Nanobody substitutions against a NifU domain protein

The target is the NIF system FeS cluster assembly NifU C-terminal domain-containing protein.

Target sequence: MREKVEEVINKIRPSLQMDGGDIELIDVKDGVVKVMLKGACGSCPMSTMTLKMGVERAVKEAIPEVKEVIAI

Starting nanobody, numbered sequentially rather than by an antibody scheme: QVQLQESGGGLVQAGGSLRLSCTTSGFAFILLDHSWFRQAPGEEREFVGAIRGFGDKTDYADSVKGRFTISRDNAKNTFYLQMNSLKTEDTAVYYCAASADPPRDTDRPEDYDYWGQGTQVTVSS

Computed backbone of the complex, before any changes:
Amino acid sequence: MREKVEEVINKIRPSLQMDGGDIELIDVKDGVVKVMLKGACGSCPMSTMTLKMGVERAVKEAIPEVKEVIAI
Amino acid sequence: QVQLQESGGGLVQAGGSLRLSCTTSGFAFILLDHSWFRQAPGEEREFVGAIRGFGDKTDYADSVKGRFTISRDNAKNTFYLQMNSLKTEDTAVYYCAASADPPRDTDRPEDYDYWGQGTQVTVSS
């Protein structure tokens, strides 16, 4: 599971980096994925919650076994 | 704030080809659902096609299937409409649109939150 999650994160990262942000995979356990949103992503006009929900949608689309994505 | 900018419009002869670009800024591009619409004078805005989700799912209006192709370049935060075998009835202002929430139906303009200014495509006979 972690390897598949990392692949998804790697596909998202360039778009975030273009907006001045970044994303780091922290942990994958029991269907829960923890990520850290870095840089300007927390200061985007869109809320951090909106960005987390978009990341969660992308991860769940690729890996249906994922129950939840948590941003720390 | 999210900003969309179309480019690549112009005048082209029937049977010709043209590629439109839409560049997105202000939100992570890969996380948006994107669509192209067009509007001819005196007509309603018409769905052309969409590219959705992480797996690059595409959908096209019947009138353009087989002639138009949507693609995207995530490293440039840009998506494209490749238009081949153009007809005079393809003449319109073309708009790119985007939504952070999945649209209920890809072909409804009201389900998209962000819109470009439009680029004119004119197909002459």

All structures and changes in binding described here are computed, not measured.

1. Which word fits the binding of the variant with Gly26→Ala and Asp33→Thr in CDR1 and Phe54→Ile in CDR2: stronger or weaker? Prediction: weaker than the starting design, which remains the baseline. Neither nanobody can be placed reliably on the target, so contacts cannot show whether losing the flexible glycine, the charge or the aromatic ring matters.

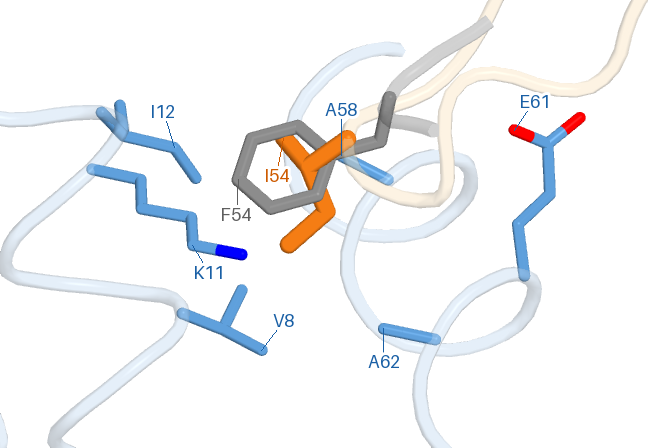
Phe54→Ile (old side chain gray, new orange) is shown with target Val8, Lys11, Ile12, Ala58, Glu61 and Ala62 (blue). Here and below, any dashes link polar atoms that lie close in one sampled model; only those that persist from model to model count as bonds in the text.

2. Do Pro102→Lys and Pro109→Glu in CDR3 undermine the baseline's binding? Prediction: no, the variant keeps pace, and is not adopted. Trading rigid prolines for charged residues leaves the binding geometry unresolved.

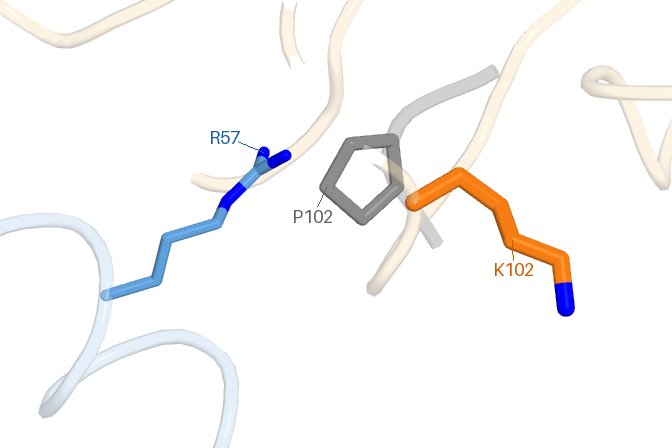
Pro102→Lys is shown with target Arg57.

3. Would Phe27→Ile and Phe29→Gln in CDR1, with Pro102→Leu in CDR3, make a stronger or weaker candidate? Prediction: weaker, it seems, so the baseline stays. Stripping aromatic rings from CDR1 may remove useful hydrophobic surface, but there is no dependable complex to check this against.

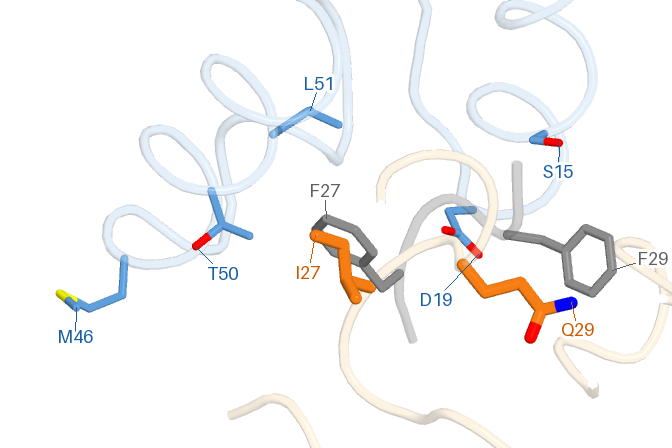
Phe27→Ile and Phe29→Gln are shown with target Ser15, Asp19, Met46, Thr50 and Leu51.

4. Is it correct that the variant with Lys57→Arg in CDR2 and Pro102→Lys in CDR3 outperforms the baseline? Prediction: no, it is on par, and is set aside. One substitution preserves a positive charge and the other adds one, yet the nanobody's placement stays uncertain.

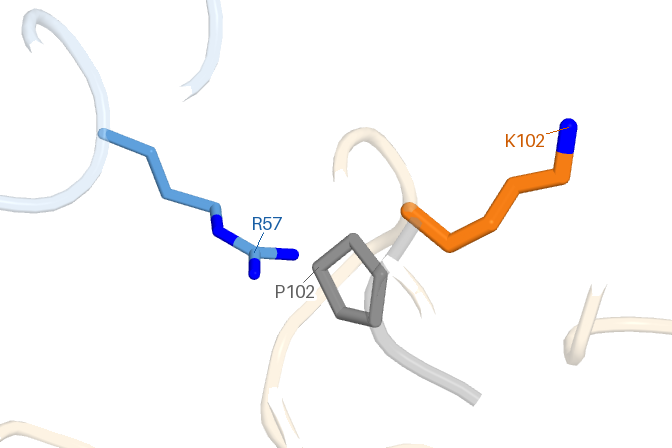
Pro102→Lys is drawn beside target Arg57.

5. How do Gly55→Leu in CDR2 and Ala100→Val in CDR3 affect the bound state? Prediction: it is stabilised, and this variant becomes the baseline. A credible complex emerges, with Leu55 against target Glu61 and Val100 against target Thr50. Both partners are polar but have carbon atoms that larger aliphatic side chains can cover. That may explain the gain, though neither substitution is tested alone.

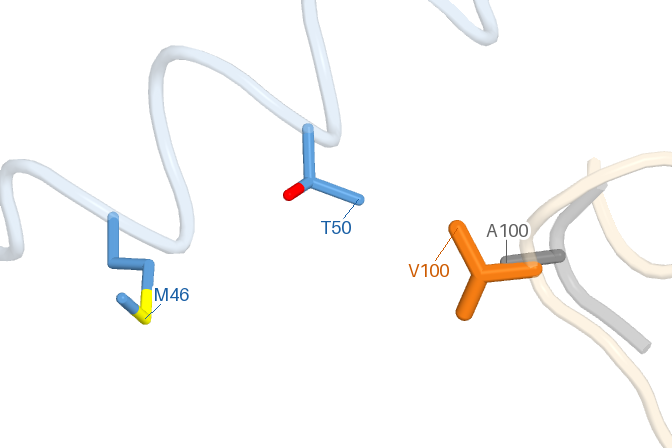
Ala100→Val is shown with target Met46 and Thr50.

6. Do Phe27→Leu and Leu31→Glu in CDR1 leave the target more firmly bound? Prediction: no, less firmly, and both are dropped. In the baseline, Phe27 rests on target Thr50 and Leu51 and makes a backbone hydrogen bond to target Asp19, while Leu31 meets target Ile12, Gly54 and Val55. The variant has no reliable placement. A carboxylate probably suits that nonpolar patch poorly, although losing the ring may also contribute.

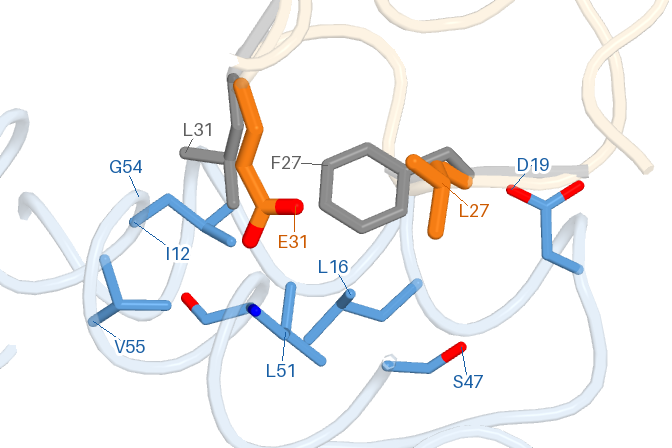
Phe27→Leu and Leu31→Glu are laid onto the earlier pose, with target Ile12, Leu16, Asp19, Leu51, Gly54 and Val55.

7. Which word fits binding after Gly53→Lys in CDR2 and Val100→His in CDR3: stronger or weaker? Prediction: weaker, so the baseline stands. Gly53 only grazes target Arg57 and Glu61, and Val100 sits against target Thr50; with the substitutions, the complex becomes uncertain. Lysine may be crowded or repelled near the arginine, and histidine may fit valine's space poorly.

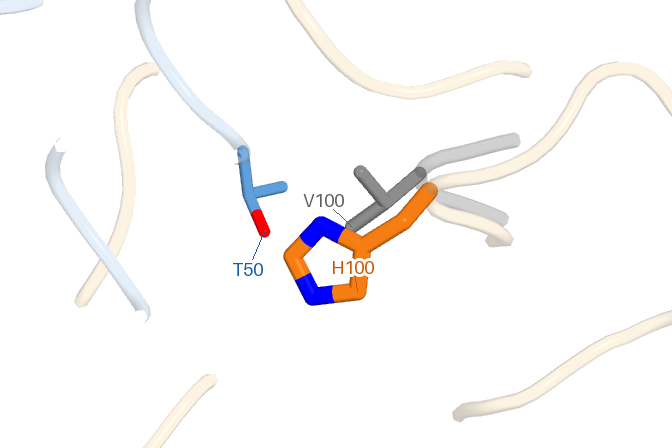
Val100→His is laid onto the earlier pose beside target Thr50.

8. Does Pro109→Glu alone undermine what the baseline does well? Prediction: no, it keeps pace, but is not retained. Neither residue at this CDR3 position makes lasting contact with the target, consistent with the lack of effect.

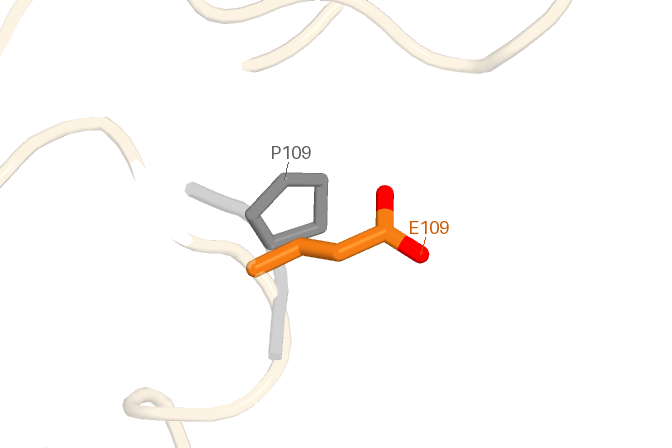
Pro109→Glu is shown with no target residue close enough to draw.

9. Would His34→Leu in CDR1, with Asp101→Tyr and Pro102→Lys in CDR3, make a stronger or weaker candidate? Prediction: stronger, it seems, and all three enter the baseline. Tyr101 lies against target Met53, whereas aspartate had no stable partner, and binder Phe29 gains a backbone hydrogen bond to target Ser15. Lys102 only brushes target Arg57, where proline had packed, and position 34 stays out of contact. The ring–methionine pairing plausibly helps, but its share cannot be separated.

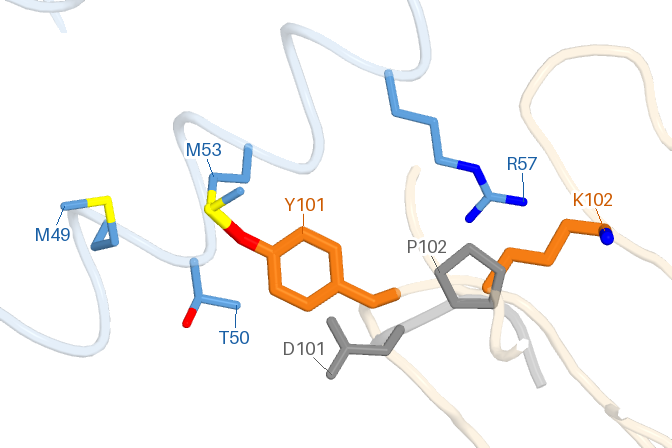
Asp101→Tyr and Pro102→Lys are shown with target Met49, Thr50, Met53 and Arg57.

10. Is it correct that Pro109→Glu outperforms this updated baseline? Prediction: no, performance is on par, and proline stays. Despite the changes elsewhere in CDR3, position 109 still does not engage the target.

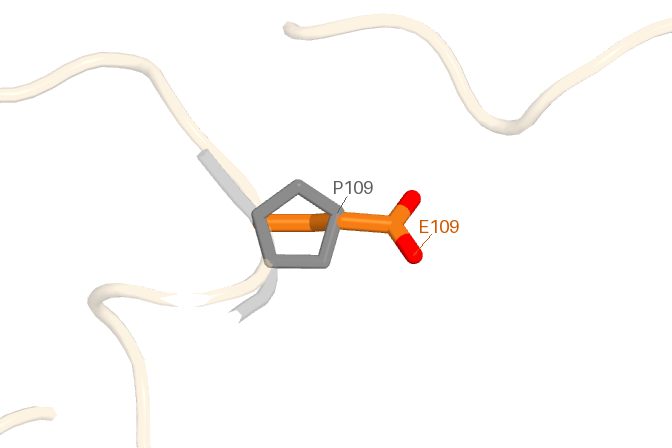
Pro109→Glu appears without any target residue in drawing range.

11. What impact do Ala28→Gly in CDR1 and Val100→Ala, Tyr101→Asp and Asp105→Tyr in CDR3 have on the bound state? Prediction: it is greatly destabilised, and the variant is discarded. In the baseline, Ala28 nestles against target Ser15 and Leu16, with a backbone hydrogen bond to target Asp19. Val100 and Tyr101 cover target Thr50 and Met53, while Asp105 has no regular partner. Trimming several packing side chains together may be why no convincing complex remains.

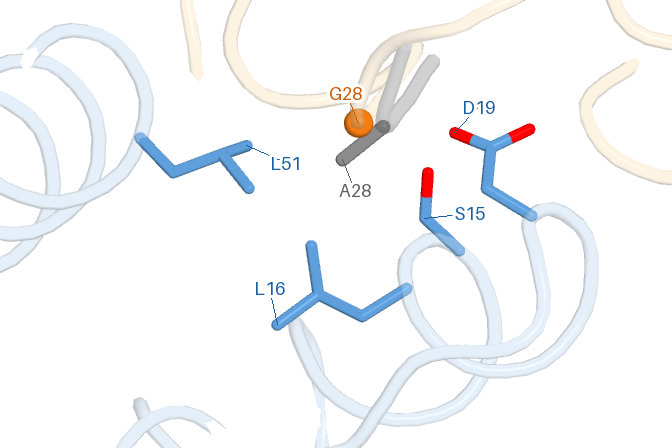
Ala28→Gly is shown with target Ser15, Leu16, Asp19 and Leu51.

12. Does Phe54→Trp in CDR2 leave the target more firmly bound? Prediction: no, less firmly, so phenylalanine stays. Phe54 fits among target Val8, Lys11, Ala58 and Ala62 and makes a backbone hydrogen bond to target Glu61. Tryptophan alone is enough to make the placement unreliable, suggesting that its larger ring does not fit between these helices.

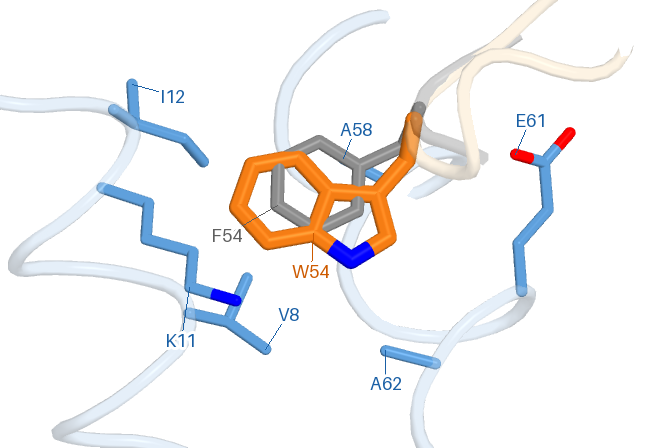
Phe54→Trp is shown with target Val8, Lys11, Ile12, Ala58, Glu61 and Ala62.

13. Which word fits binding after Asp56→Gly in CDR2 and Tyr101→Thr, Pro103→Ala and Asp105→Tyr in CDR3: stronger or weaker? Prediction: stronger, and this becomes the baseline. The contacts do not explain it. Position 101 exchanges packing with target Met53 for glancing contact with target Gly54 and Arg57, and binder Phe29 loses its hydrogen bond to target Ser15. The other substituted positions have no persistent contacts before or after. Removing two negative charges may help indirectly.

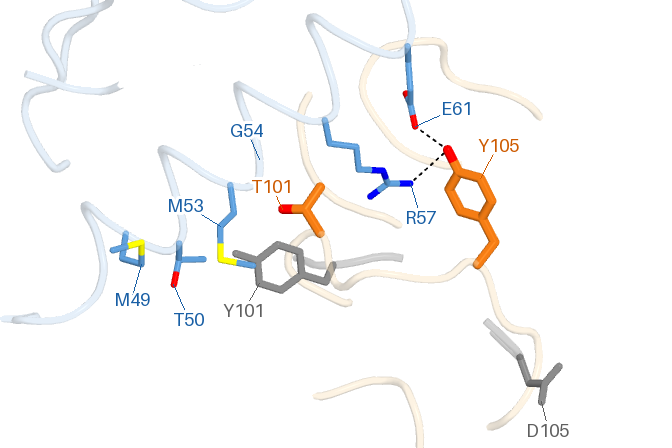
Tyr101→Thr and Asp105→Tyr are shown with target Met49, Thr50, Met53, Gly54, Arg57 and Glu61.

14. Do Arg52→Ile and Leu55→Gly in CDR2, with Val100→Ala and Thr101→Asp in CDR3, undermine the baseline? Prediction: yes, and none is kept. Gly55 makes a backbone hydrogen bond to target Glu61 in place of leucine's packing, Ala100 and Asp101 scarcely reach target Thr50, and binder Phe54 loses target Ala62. Position 52 skims target Arg57 either way. Reduced packing is a likely cause, in keeping with variant 5.

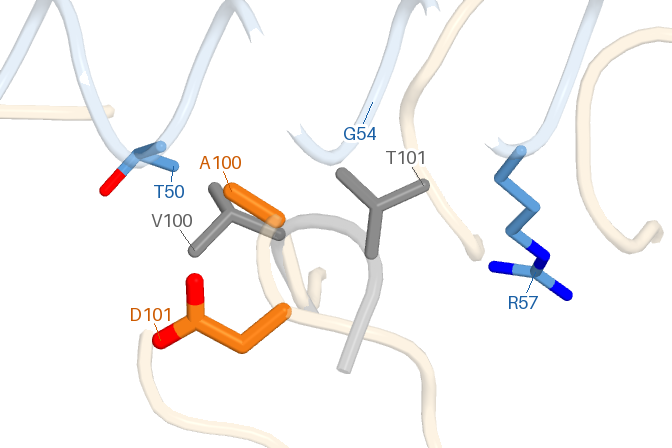
Val100→Ala and Thr101→Asp are shown with target Thr50, Gly54 and Arg57.

15. Would Asp111→Ser in CDR3 make a stronger or weaker candidate? Prediction: stronger, it seems, and serine joins the baseline. Neither residue consistently touches the target, so contacts offer no explanation. An effect on loop shape or overall charge is possible.

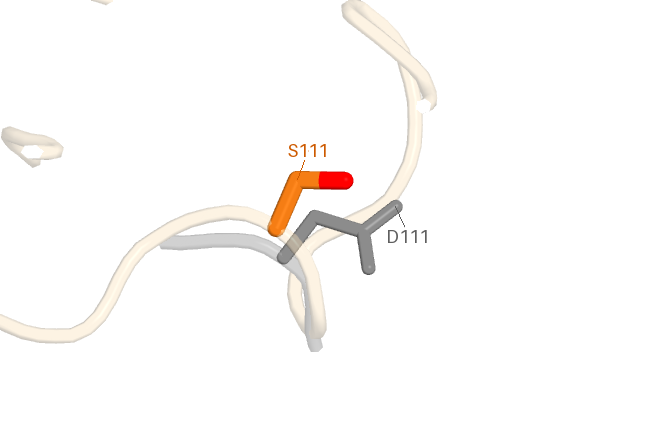
Asp111→Ser is shown with no target residue near enough to include.

16. Is it correct that the variant with Leu31→Phe, Leu55→Lys and Lys102→Pro, one in each CDR, outperforms the baseline? Prediction: no, it underperforms by a wide margin and is rejected. Phe31 keeps leucine's partners and adds target Leu16, Lys55 adds a backbone hydrogen bond to its packing with target Glu61, and Pro102 reaches target Met53 as well as Arg57. Binder Phe54 also gains a backbone hydrogen bond to that glutamate. However, binder Phe27 leaves target Leu51 for Met46 and Met49, binder Ile30 loses its backbone hydrogen bond to target Ser15, and binder Val100 parts from target Thr50. The bulkier Phe31 may displace its neighbours, though it is not tested alone.

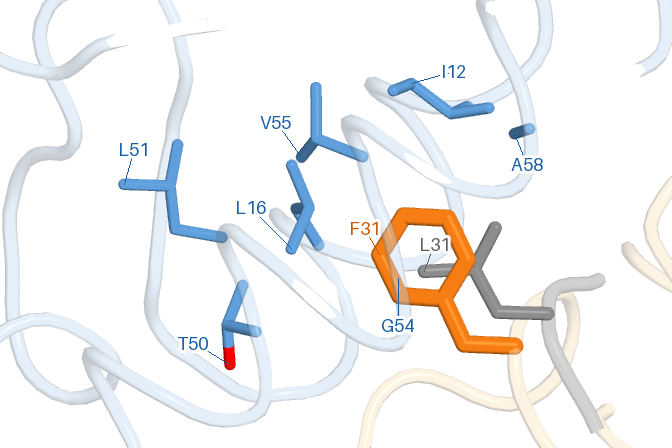
Leu31→Phe is shown with target Ile12, Leu16, Thr50, Leu51, Gly54, Val55 and Ala58.

17. How does Lys57→Arg in the binder's CDR2 affect the bound state? Prediction: it is greatly destabilised, so lysine stays. The arginine forms a salt bridge with target Asp19, whereas lysine had no settled contact, and this alone would not explain a loss. Since target Asp19 bonds to CDR1 in the baseline, the bridge may reflect a different, less favorable orientation.

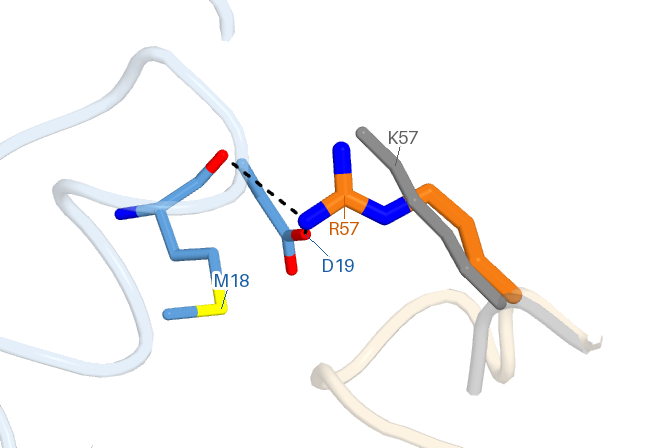
Lys57→Arg is shown with target Met18 and Asp19, with the old binder laid onto the new pose.

18. Do Gly26→Phe and Phe29→Arg in CDR1 leave the target more firmly bound? Prediction: no, far less firmly, and the baseline holds. Position 26 trades its backbone hydrogen bond to target Asp19 for packing against target Pro45, and position 29 loses its light touch on target Ser15. Binder Phe27 moves from target Thr50 and Leu51 to Met18, and binder Ala28 slips off target Ser15. CDR1 appears to be unseated, which new backbone hydrogen bonds from binder Phe54 and Leu55 to target Glu61 seem unable to offset.

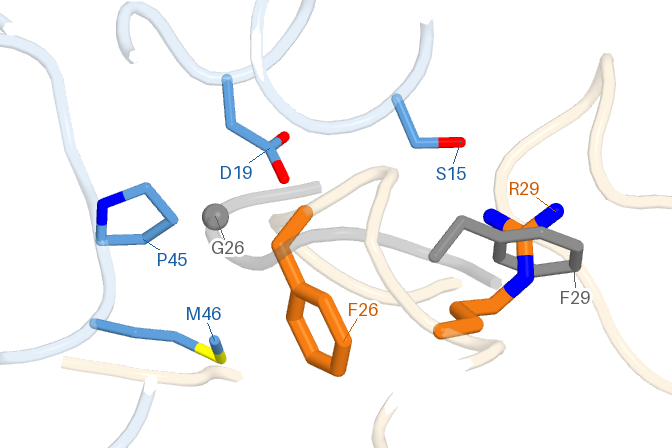
Gly26→Phe and Phe29→Arg are shown with target Ser15, Asp19, Pro45 and Met46.

The best design overall is variant 15: QVQLQESGGGLVQAGGSLRLSCTTSGFAFILLDLSWFRQAPGEEREFVGAIRGFLGKTDYADSVKGRFTISRDNAKNTFYLQMNSLKTEDTAVYYCAASVTKARYTDRPESYDYWGQGTQVTVSS

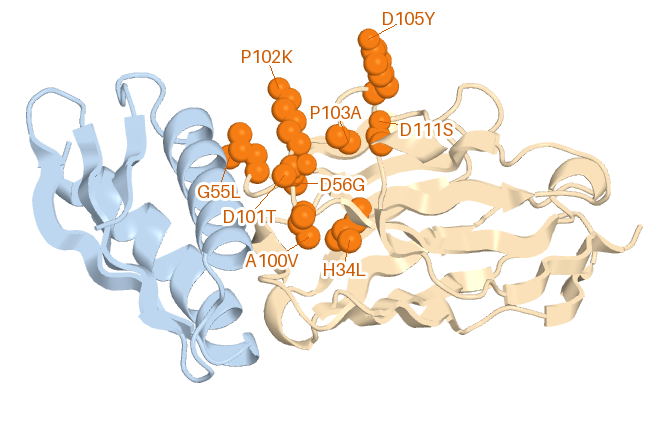
The final complex has the target in pale blue, the binder in pale orange and side chains that differ from the start as orange spheres.

This design carries His34→Leu, Gly55→Leu, Asp56→Gly, Ala100→Val, Asp101→Thr, Pro102→Lys, Pro103→Ala, Asp105→Tyr and Asp111→Ser. It is predicted to bind far better than the start, with moderate confidence in the modelled interface.

The predictions favor closely fitted hydrophobic side chains against the target's helices. In CDR1, these are an aromatic Phe27 on target Thr50 and Leu51, a small Ala28 on target Ser15 and Leu16, and aliphatic Ile30 and Leu31 around target Ile12. Backbone hydrogen bonds link Gly26 to target Asp19 and Ile30 to target Ser15, while Asp33 forms a salt bridge with target Arg57. In CDR2, they favor Phe54 among target Val8, Lys11, Ile12, Ala58 and Ala62, and Leu55 on target Glu61. Binder Val100, Lys102 and framework Asn77 complete the interface against target Thr50, Arg57 and Met18, respectively. Away from the contacts, serine is preferred to aspartate at binder position 111.

The predictions argue most directly against tryptophan at binder position 54 and, in the improved nanobody, arginine at 57. Combined substitutions also caution against charge or extra bulk at 31, shrinking 28, 55 or 100, and a large residue at 26. New contacts that come at the expense of the existing CDR1 packing are best avoided.